Client: What surface does the binder cover on this target, a bacterial cupin type-2 domain-containing protein?

Consultant: A patch of loops and neighboring strands, mixing aromatic, aliphatic and polar side chains. The structures are predictions, and every effect on binding is judged from a modelled interface, not measured.

Client: The target sequence is: MRHVVSMEELIWKPFSVENSNGYEFQFGVVASDFTNAYSVDYVRVAPGGYSPVHIDPDNHAFYFMSGAGTVTIAGKVHAVGPGSIVKIPFGALHSIENTGQEYLVFMTIYDPPRSRG

The starting antibody Fv, numbered sequentially along each chain, is: VH: EVQLQESGPSLVKPSQTLSLTCSVTGDSVTNDYWSWIRKFPGNKLEYMGYILPSGRTHYHPSLKSRISITRDTSKNQYYLQLNSVTTEDTATYYCASEFRMVWGAGTTVTVSS VL: DIVLTQSPATLSVTPGDSVSLSCRASQSIDFYLHWYQQKSHESPRLLIKYSSILESGIPSRFSGSGSGTDFTLSINSVETEDFGMYFCQQTYTGNQTFGGGTKLEIK

Backbone model:
């Protein structure tokens, strides 16, 4: 197990989910090789990118590291940027937009963990 | 409670522009993804597109060359324009909220000479 | 585009019967499948969202199940107000699509 990894060393992979526009992921930054309690991905959204309105089958939280955007939760639009923390409860309708001219970059934490079921 | 009401002409001639208005009450037109959906004769439904809180739009690729969705925040309304209509655009048009998953009552538009 | 195939096209039943309506997707849409009811001259009414979540205010005789490609709307003990059209909708892609509908009618 490699204990320390820099985000700059990781490869961004386009996410082929057709319900998202301009999304790229670094999957499994923290995953089942370390813990079964939660998982962590890095996400970036290209300028002009957005998600559809959707729910997810987990609690998940965002920590925004760079860029500017909005998170809409239950019909209320919230501006987000570096240092913003967003908590999305299980089943809550939400969406994300990049409103800036640079990548909107954030860490996402899932409970229960994703991709390893 | 969010309510949506479509309005506009019931008859449009071929090659003209179809223009519809959706009036929104109970929420701001900037607080949701606001969509247009149409139902053809024979009950086939087609999703046309939406306008995001930022004012950015998403359109179905088959309509992208002819469709425009815009809004007026001071009137709390959003609009559909569909250019160069044909008889195949005859349908009942609905506006809808993506977050609430609520539809308006619909307005029927006939495209005919 | 993702094709949603609803079956049967028409379902004739007596009030009190229990019924199941099918929606099949041409590719996996995970759980991004919603069910609507539409009666004549009314707007569509959401019944079930995200495959199995009952919308607030909808009677508990309605339920939904399935994931991936095969989805079912169930109505336990059909009531007279339940007759009408039923549509499924997928929101897995930004190019959302609808099924062709199932007409529920009195026998």
């Amino acid at each position: 197990m490699r204990h320390v990894v820099s985000m700059e060393e990781l490869i961004w992979k386009p996410f082929s989910v057709e319900n998202s526009n301009g999304y790229e992921f670094q999957f499994g930054v923290v995953a089942s090789d370390f813990t079964n309690a939660y998982s962590v991905d890095y996400v970036r959204v290209a300028p002009g990118g957005y998600s559809p309105v959707h729910i997810d089958p987990d609690n998940h939280a965002f920590y925004f590291m760079s860029g500017a955007g909005t998170v809409t939760i239950a019909g209320k639009v919230h501006a987000v940027g570096p240092g913003s923390i967003v908590k999305i409860p299980f089943g809550a309708l939400h969406s994300i937009e990049n409103t800036g001219q640079e990548y909107l970059v954030f860490m996402t934490i899932y409970d229960p963990p994703r991709s390893r079921g | 409670e969010v309510q949506l009401q479509e309005s506009g002409p019931s008859l449009v001639k071929p090659s003209q522009t179809l223009s519809l208005t959706c009036s929104v009450t109970g929420d701001s037109v900037t607080n949701d993804y606001w969509s247009w959906i149409r139902k053809f004769p024979g009950n086939k439904l087609e999703y046309m597109g939406y306008i995001l809180p930022s004012g950015r739009t998403h359109y179905h690729p088959s309509l992208k060359s002819r469709i425009s969705i815009t809004r007026d925040t001071s009137k709390n309304q959003y609009y559909l324009q569909l250019n160069s209509v044909t008889t195949e655009d005859t349908a009942t048009y609905y506006c809808a909220s993506e977050f609430r998953m609520v539809w308006g009552a619909g307005t029927t538009v006939t495209v005919s000479s | 585009d993702i094709v949603l195939t609803q079956s049967p096209a028409t379902l004739s039943v007596t009030p009190g019967d229990s019924v199941s309506l099918s929606c099949r997707a041409s590719q996996s849409i995970d759980f991004y499948l919603h069910w609507y009811q539409q009666k004549s001259h009314e707007s569509p009414r959401l019944l079930i969202k995200y495959s199995s979540i009952l919308e607030s205010g909808i009677p508990s005789r309605f339920s939904g199940s399935g994931s991936g490609t095969d989805f079912t709307l169930s109505i336990n003990s059909v009531e007279t107000e339940d007759f009408g059209m039923y549509f499924c909708q997928q929101t897995y892609t930004g190019n959302q699509t609808f099924g062709g509908g199932t007409k529920l009618e009195i026998k």

The first mutant has Y to Q at position 33 of VH and F to N at position 31 of VL. What do the original residues do?

Consultant: VH Y33 packs against target P52, V53 and S95, hydrogen bonding to S95 and the S51 backbone. VL F31 rests on target I55 and P57. Against the starting design, our first reference, the modelled interface deteriorates sharply. No reliable pose emerges, perhaps because neither amide replaces a ring's broad surface.

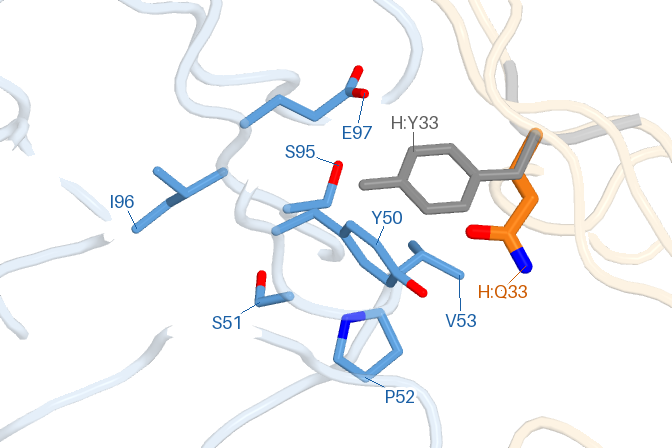
VH Y to Q at position 33 near target S51, V53 and S95, with the old side chain gray, the new orange and the target blue. Here and below, any dashes link polar atoms that lie close in one sampled model; a bond that most other predictions lack is treated as absent in the text.

Client: What about N to E at position 31 and Y to L at position 33, both in VH?

Consultant: N31 only grazes target T72, G75 and V77, while Y33 both packs and hydrogen bonds. This mutant ranks far worse, with no dependable pose. Leucine cannot reproduce the tyrosine's hydrogen bonds, though the added charge may also matter.

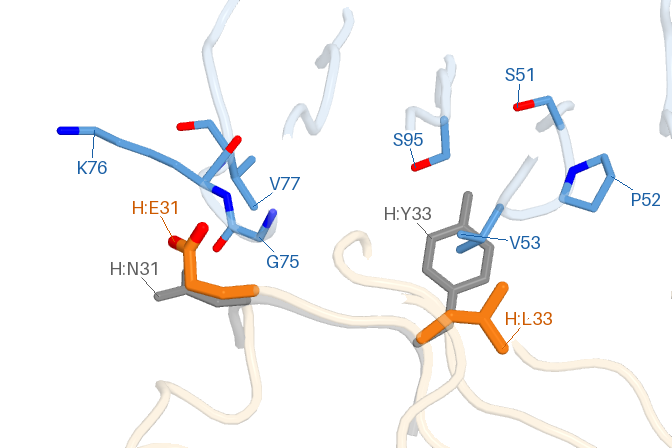
The VH substitutions at 31 and 33, overlaid on the reference pose near target S51, V77 and S95.

Client: In VL, F to V at position 31 and T to K at position 93?

Consultant: F31 covers target I55 and P57, and T93 brushes target E18 and N19. The pair is predicted to weaken binding. V31 holds no steady contact and K93 merely skims target V17 and E18. VH H58 gains contacts with target N19 and Y50, but these apparently cannot offset the lost ring.

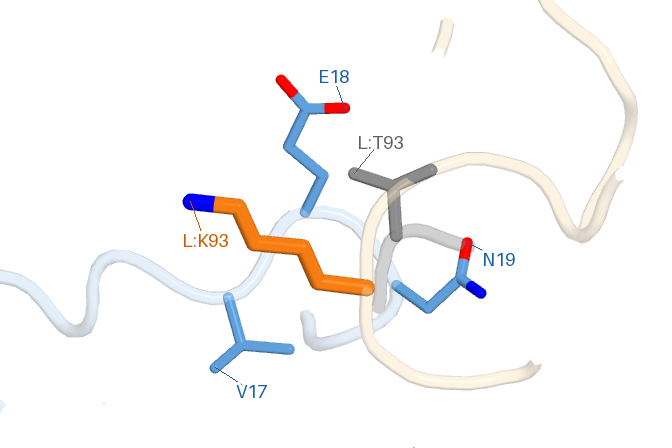
VL T to K at position 93 beside target V17, E18 and N19.

Client: In VH, L to Y at position 52, H to F at position 58 and F to Y at position 99?

Consultant: L52 lies against target Y50 and E97, H58 hydrogen bonds to target Y50, and F99 nestles among target V53, T72, L93 and H94. A large reduction in affinity is expected. The pose is uncertain; crowding, a lost hydrogen bond or a buried hydroxyl could each contribute.

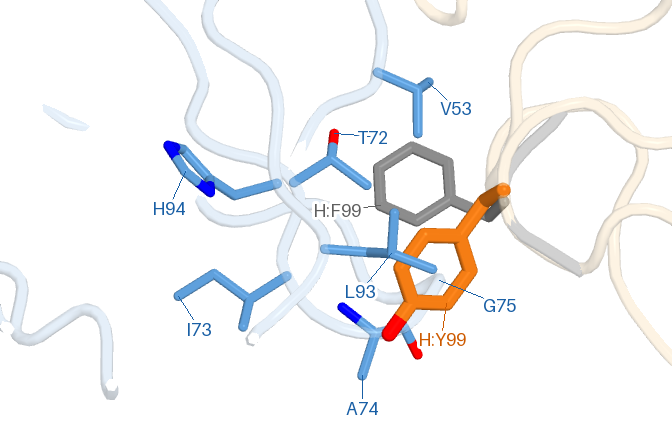
VH F to Y at position 99, overlaid on the reference pose near target V53, T72 and L93.

Client: Staying in VH, R to Y at position 56, H to L at position 58 and R to T at position 100?

Consultant: R56 packs on target G48 and Y50, H58 bonds to that same tyrosine, and R100 has no lasting contact. The mutant ranks much worse and cannot be placed with confidence. Disturbing two neighbors of target Y50 is a plausible cause.

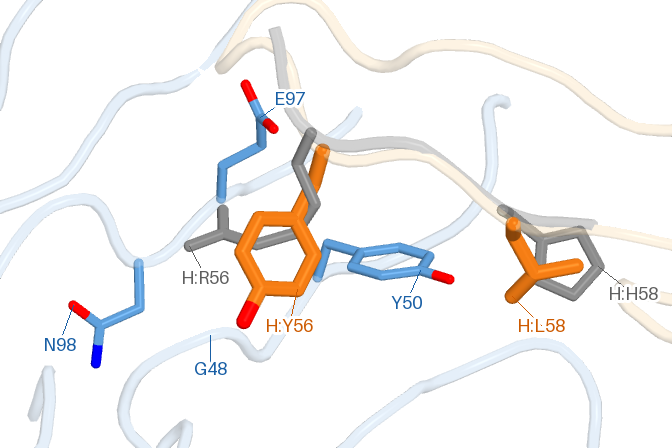
The VH substitutions at 56 and 58, overlaid on the reference pose near target G48, Y50 and E97.

Client: In VL, Y to F at position 50 and G to N at position 94?

Consultant: VL Y50 leans on target I55 and L93, and G94 hardly reaches target N19. The modelled interface improves, making this the reference. F50 keeps its packing and adds target H54, which VL Y32 now also meets. N94 lightly touches target E18, N19 and Y50, while VH H58 loses its hydrogen bond. A plain ring may suit those aliphatic neighbors, but the credit cannot be divided.

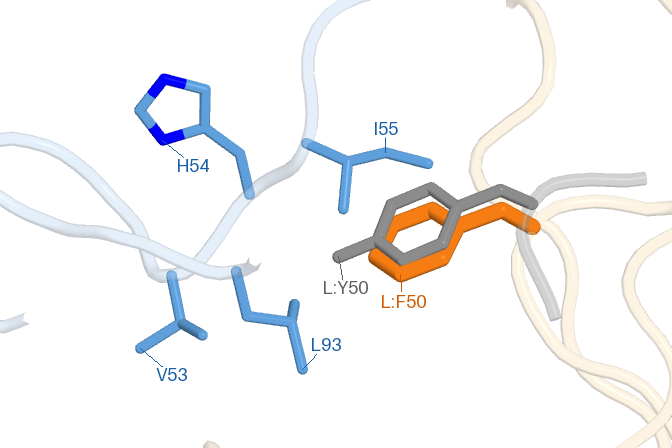
VL Y to F at position 50 beside target H54, I55 and L93.

Client: E to L at position 98 of VH, with F to M at position 31 of VL?

Consultant: VH E98 packs on target V53, and VL F31 on target I55. Binding is predicted to weaken greatly, and no trustworthy pose remains. Both replacements are hydrophobic, so shape or the lost charge may matter more than greasiness.

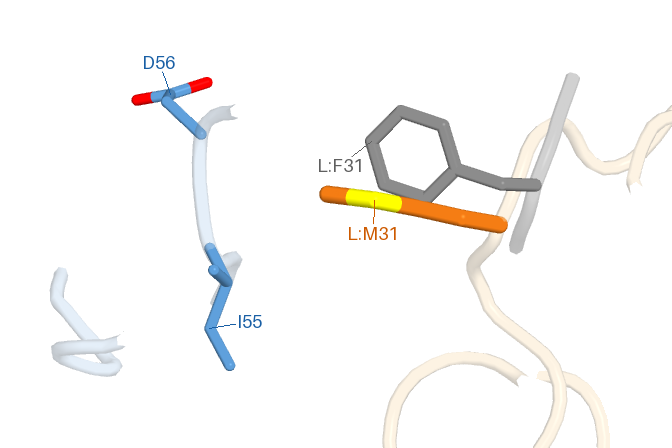
VL F to M at position 31 near target I55 and D56.

Client: In VL, T to N at position 91 and T to I at position 93?

Consultant: T91 has no stable contact, and T93 now rests on target E18. Together they are expected to enhance affinity, and both carry forward. N91 hydrogen bonds to the target V53 backbone, while I93 only grazes E18. VH Y50 and H58 gain hydrogen bonds to target Y50, and VL Y92 packs on target F15. The amide's extra reach probably helps, though it is not isolated.

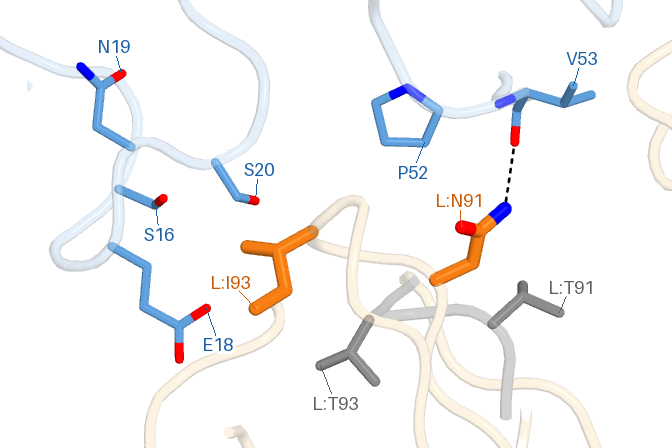
The VL substitutions at 91 and 93 near target E18, P52 and V53.

Client: Y to P at position 33 and L to N at position 52 in VH, plus F to S at position 50 in VL?

Consultant: Y33 grips target S51, V53 and S95; L52 meets target Y50 and E97; F50 covers target H54, I55 and L93. The modelled interface deteriorates severely. No convincing pose is found, likely because so much packing surface disappears at once.

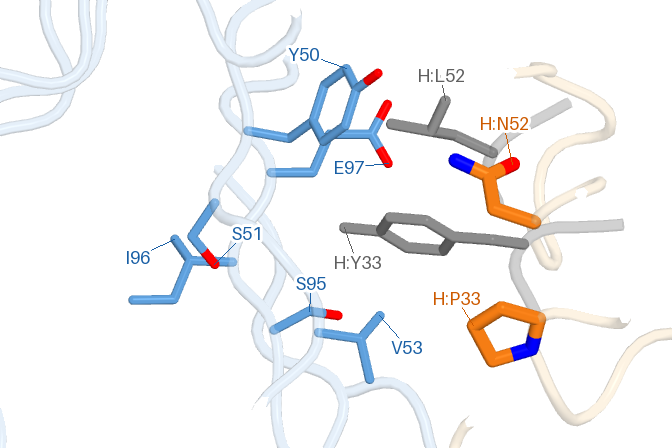
The VH substitutions at 33 and 52 near target Y50, S51, S95 and E97.

Client: In VH, Y to H at position 33 and F to N at position 99?

Consultant: Both original rings press on target V53 and S95, and F99 also contacts target T72, L93 and H94. This ranks far worse, without a settled pose. Histidine may be too short for the tyrosine's hydrogen bonds, and asparagine too small and polar for its site.

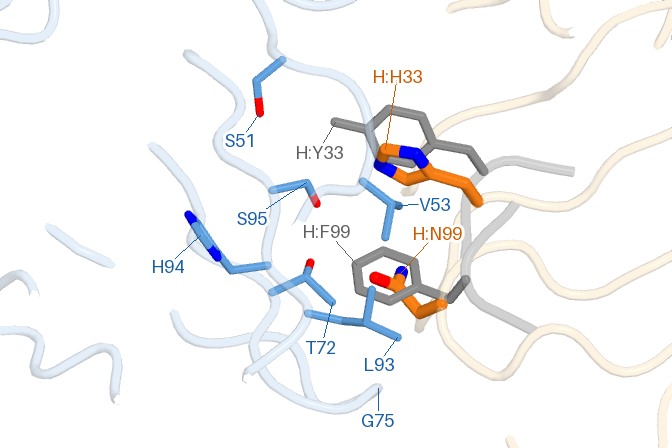
The VH substitutions at 33 and 99 near target V53, L93 and S95.

Client: Also in VH, T to S at position 30 and F to L at position 99?

Consultant: T30 just brushes target V77, whereas F99 sits in the cluster around target V53 and L93. Much weaker binding is predicted, with the pose unresolved. Since T30 touches so little, losing the flat ring is the likelier cause.

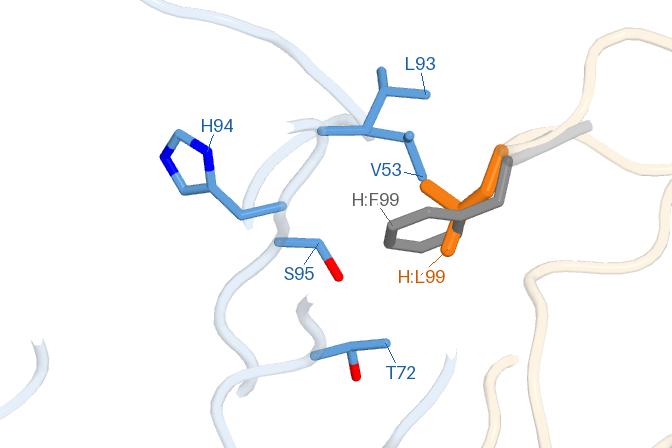
VH F to L at position 99, overlaid on the reference pose near target V53, L93 and H94.

Client: L to K at position 52 in VH, with N to F at position 91 and N to H at position 94 in VL?

Consultant: L52 contacts target Y50 and E97, N91 bonds to the target V53 backbone, and N94 now packs on target N21 and Y50. The combination is expected to reduce affinity markedly. No clear pose survives. Phenylalanine cannot make N91's bond, and lysine offers no evident rescue despite the nearby glutamate.

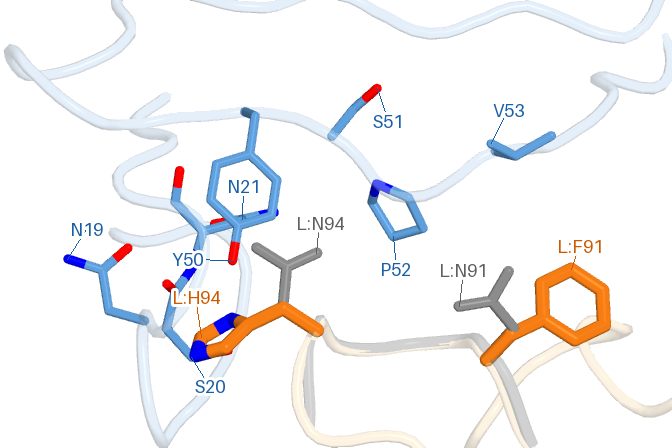
The VL substitutions at 91 and 94, overlaid on the reference pose near target N21, Y50 and V53.

Client: In VH, P to W at position 53 and F to M at position 99?

Consultant: P53 sits against target V77, and F99 against the V53 and L93 cluster. The modelled interface deteriorates badly, leaving the placement unclear. Tryptophan may crowd the site or reshape the loop, and flexible methionine may fill the ring's space poorly.

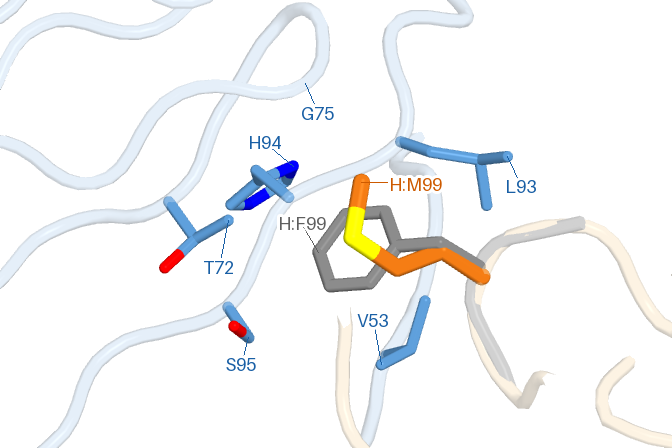
VH F to M at position 99, overlaid on the reference pose near target V53, T72 and L93.

Client: In VH, L to N at position 52, R to Q at position 56 and E to Y at position 98?

Consultant: L52 packs on target Y50 and E97, and E98 on target V53. R56 now touches target G48, forms a salt bridge with E97 and bonds to the N98 backbone. The mutant ranks far worse and lacks a credible pose. Neutral glutamine cannot keep the salt bridge, one of several possible causes.

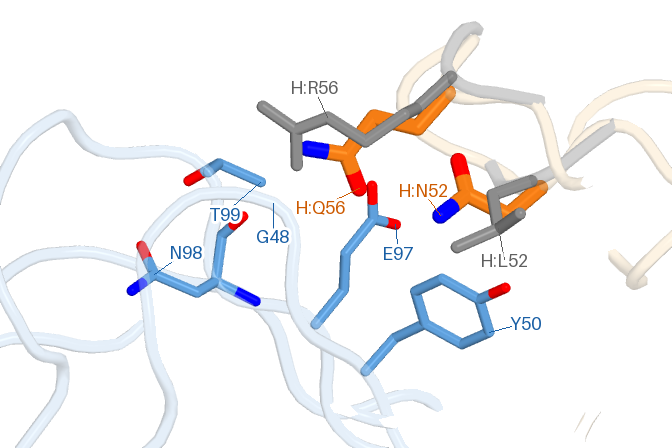
The VH substitutions at 52 and 56, overlaid on the reference pose near target Y50, E97 and N98.

Client: Y to W at position 50 of VH and N to M at position 94 of VL?

Consultant: VH Y50 stacks against and hydrogen bonds to target Y50, and VL N94 touches target N21 and Y50. These are predicted to weaken binding substantially. W50 scarcely meets the target tyrosine, although M94 packs on target N19, S20, N21 and Y50. The R56 salt bridge goes, as does some packing by VH F99 and VL F31, suggesting that the fit shifts.

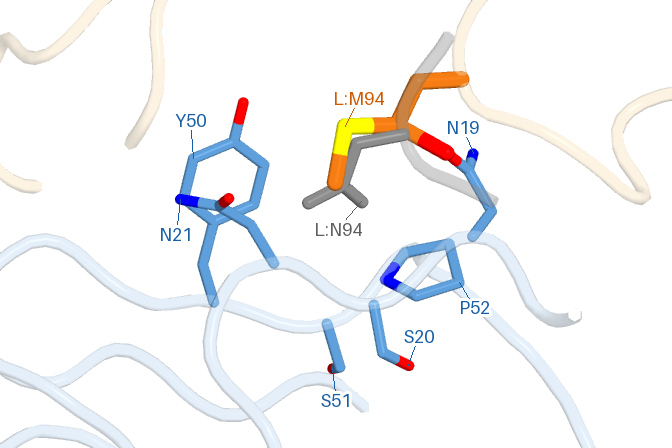
VL N to M at position 94 beside target N19, S20, N21 and Y50.

Client: In VL, Y to S at position 32, I to F at position 93 and Q to K at position 96?

Consultant: Y32 packs on target H54 and hydrogen bonds to D56 and the I55 backbone. I93 skims target E18, and Q96 has no steady partner. This mutant ranks better and becomes the reference. F93 spreads over target F15, S16 and N19, and N94 gains a backbone hydrogen bond with target N21. S32 and K96 hold no contacts. The new aromatic packing may explain the gain, but the contacts do not show why losing Y32 is tolerated.

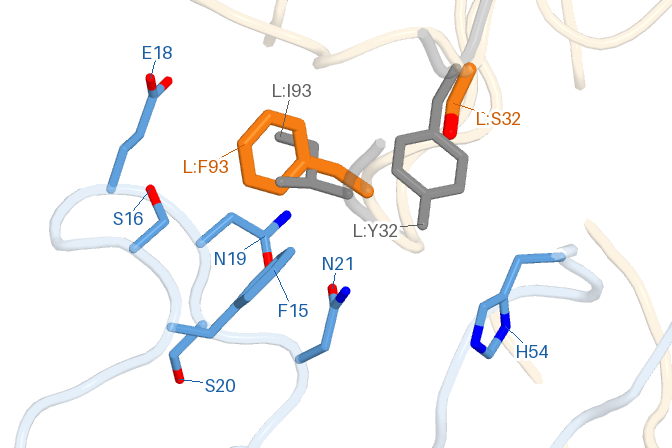
The VL substitutions at 32 and 93 near target F15, S16, N19 and H54.

Client: L to K at position 52 in VH, with F to Y at position 31 and N to I at position 94 in VL?

Consultant: L52 lies on target Y50 and E97, and F31 on target I55 and P57. N94 now hydrogen bonds to target N21 and the Y50 backbone. Expected affinity falls steeply, and no firm pose is obtained. Isoleucine lacks the amide's bonding groups, though either accompanying substitution could contribute.

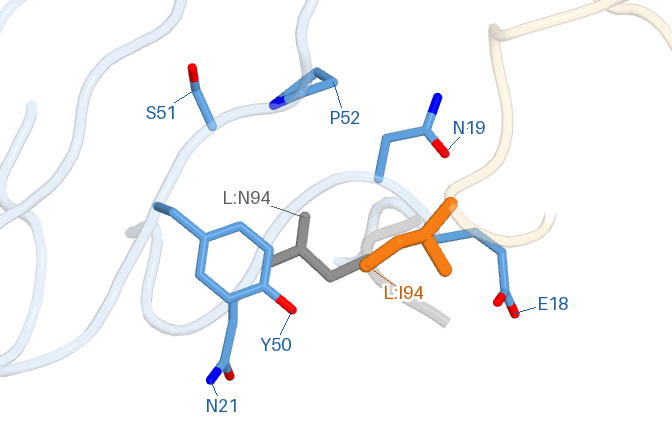
VL N to I at position 94 near target N19, N21 and Y50.

Client: Which design is best overall?

Consultant: The one with VL S32, F50, N91, F93, N94 and K96, and VH unchanged. It ranks far better than the start, with a confidently predicted interface. Its sequence is: VH: EVQLQESGPSLVKPSQTLSLTCSVTGDSVTNDYWSWIRKFPGNKLEYMGYILPSGRTHYHPSLKSRISITRDTSKNQYYLQLNSVTTEDTATYYCASEFRMVWGAGTTVTVSS VL: DIVLTQSPATLSVTPGDSVSLSCRASQSIDFSLHWYQQKSHESPRLLIKFSSILESGIPSRFSGSGSGTDFTLSINSVETEDFGMYFCQQNYFNNKTFGGGTKLEIK

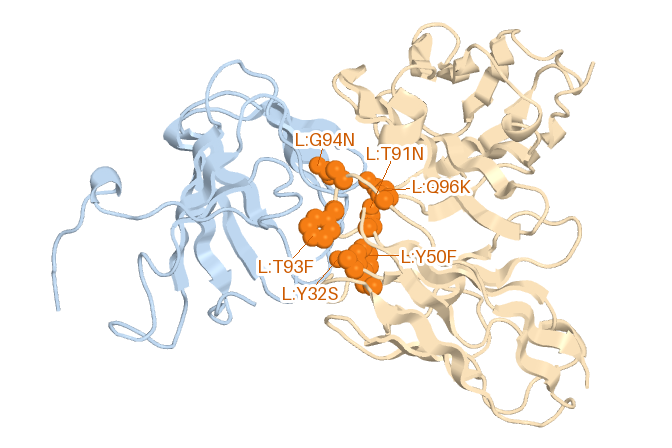
The final complex, with the target pale blue, the binder pale orange and side chains that differ from the start as orange spheres.

Client: So what does this target want from a binder?

Consultant: The predictions favor aromatic packing supported by well-placed polar groups. In VH, that means Y33 bonding to target S51 and S95, and F99 against target V53 and L93. VH Y50, L52 and H58 surround target Y50, while positively charged R56 pairs with target E97.

In VL, they favor phenylalanines at 31 and 50 around target I55 and at 93 against target F15. Small amides suit 91, for the target V53 backbone, and 94, for target N21 and Y50.

They disfavor replacing VH Y33, L52 or F99, or VL F31, even with similar side chains, and trading those asparagines for hydrophobic ones. Because substitutions always come in groups here, each single-position preference remains an inference.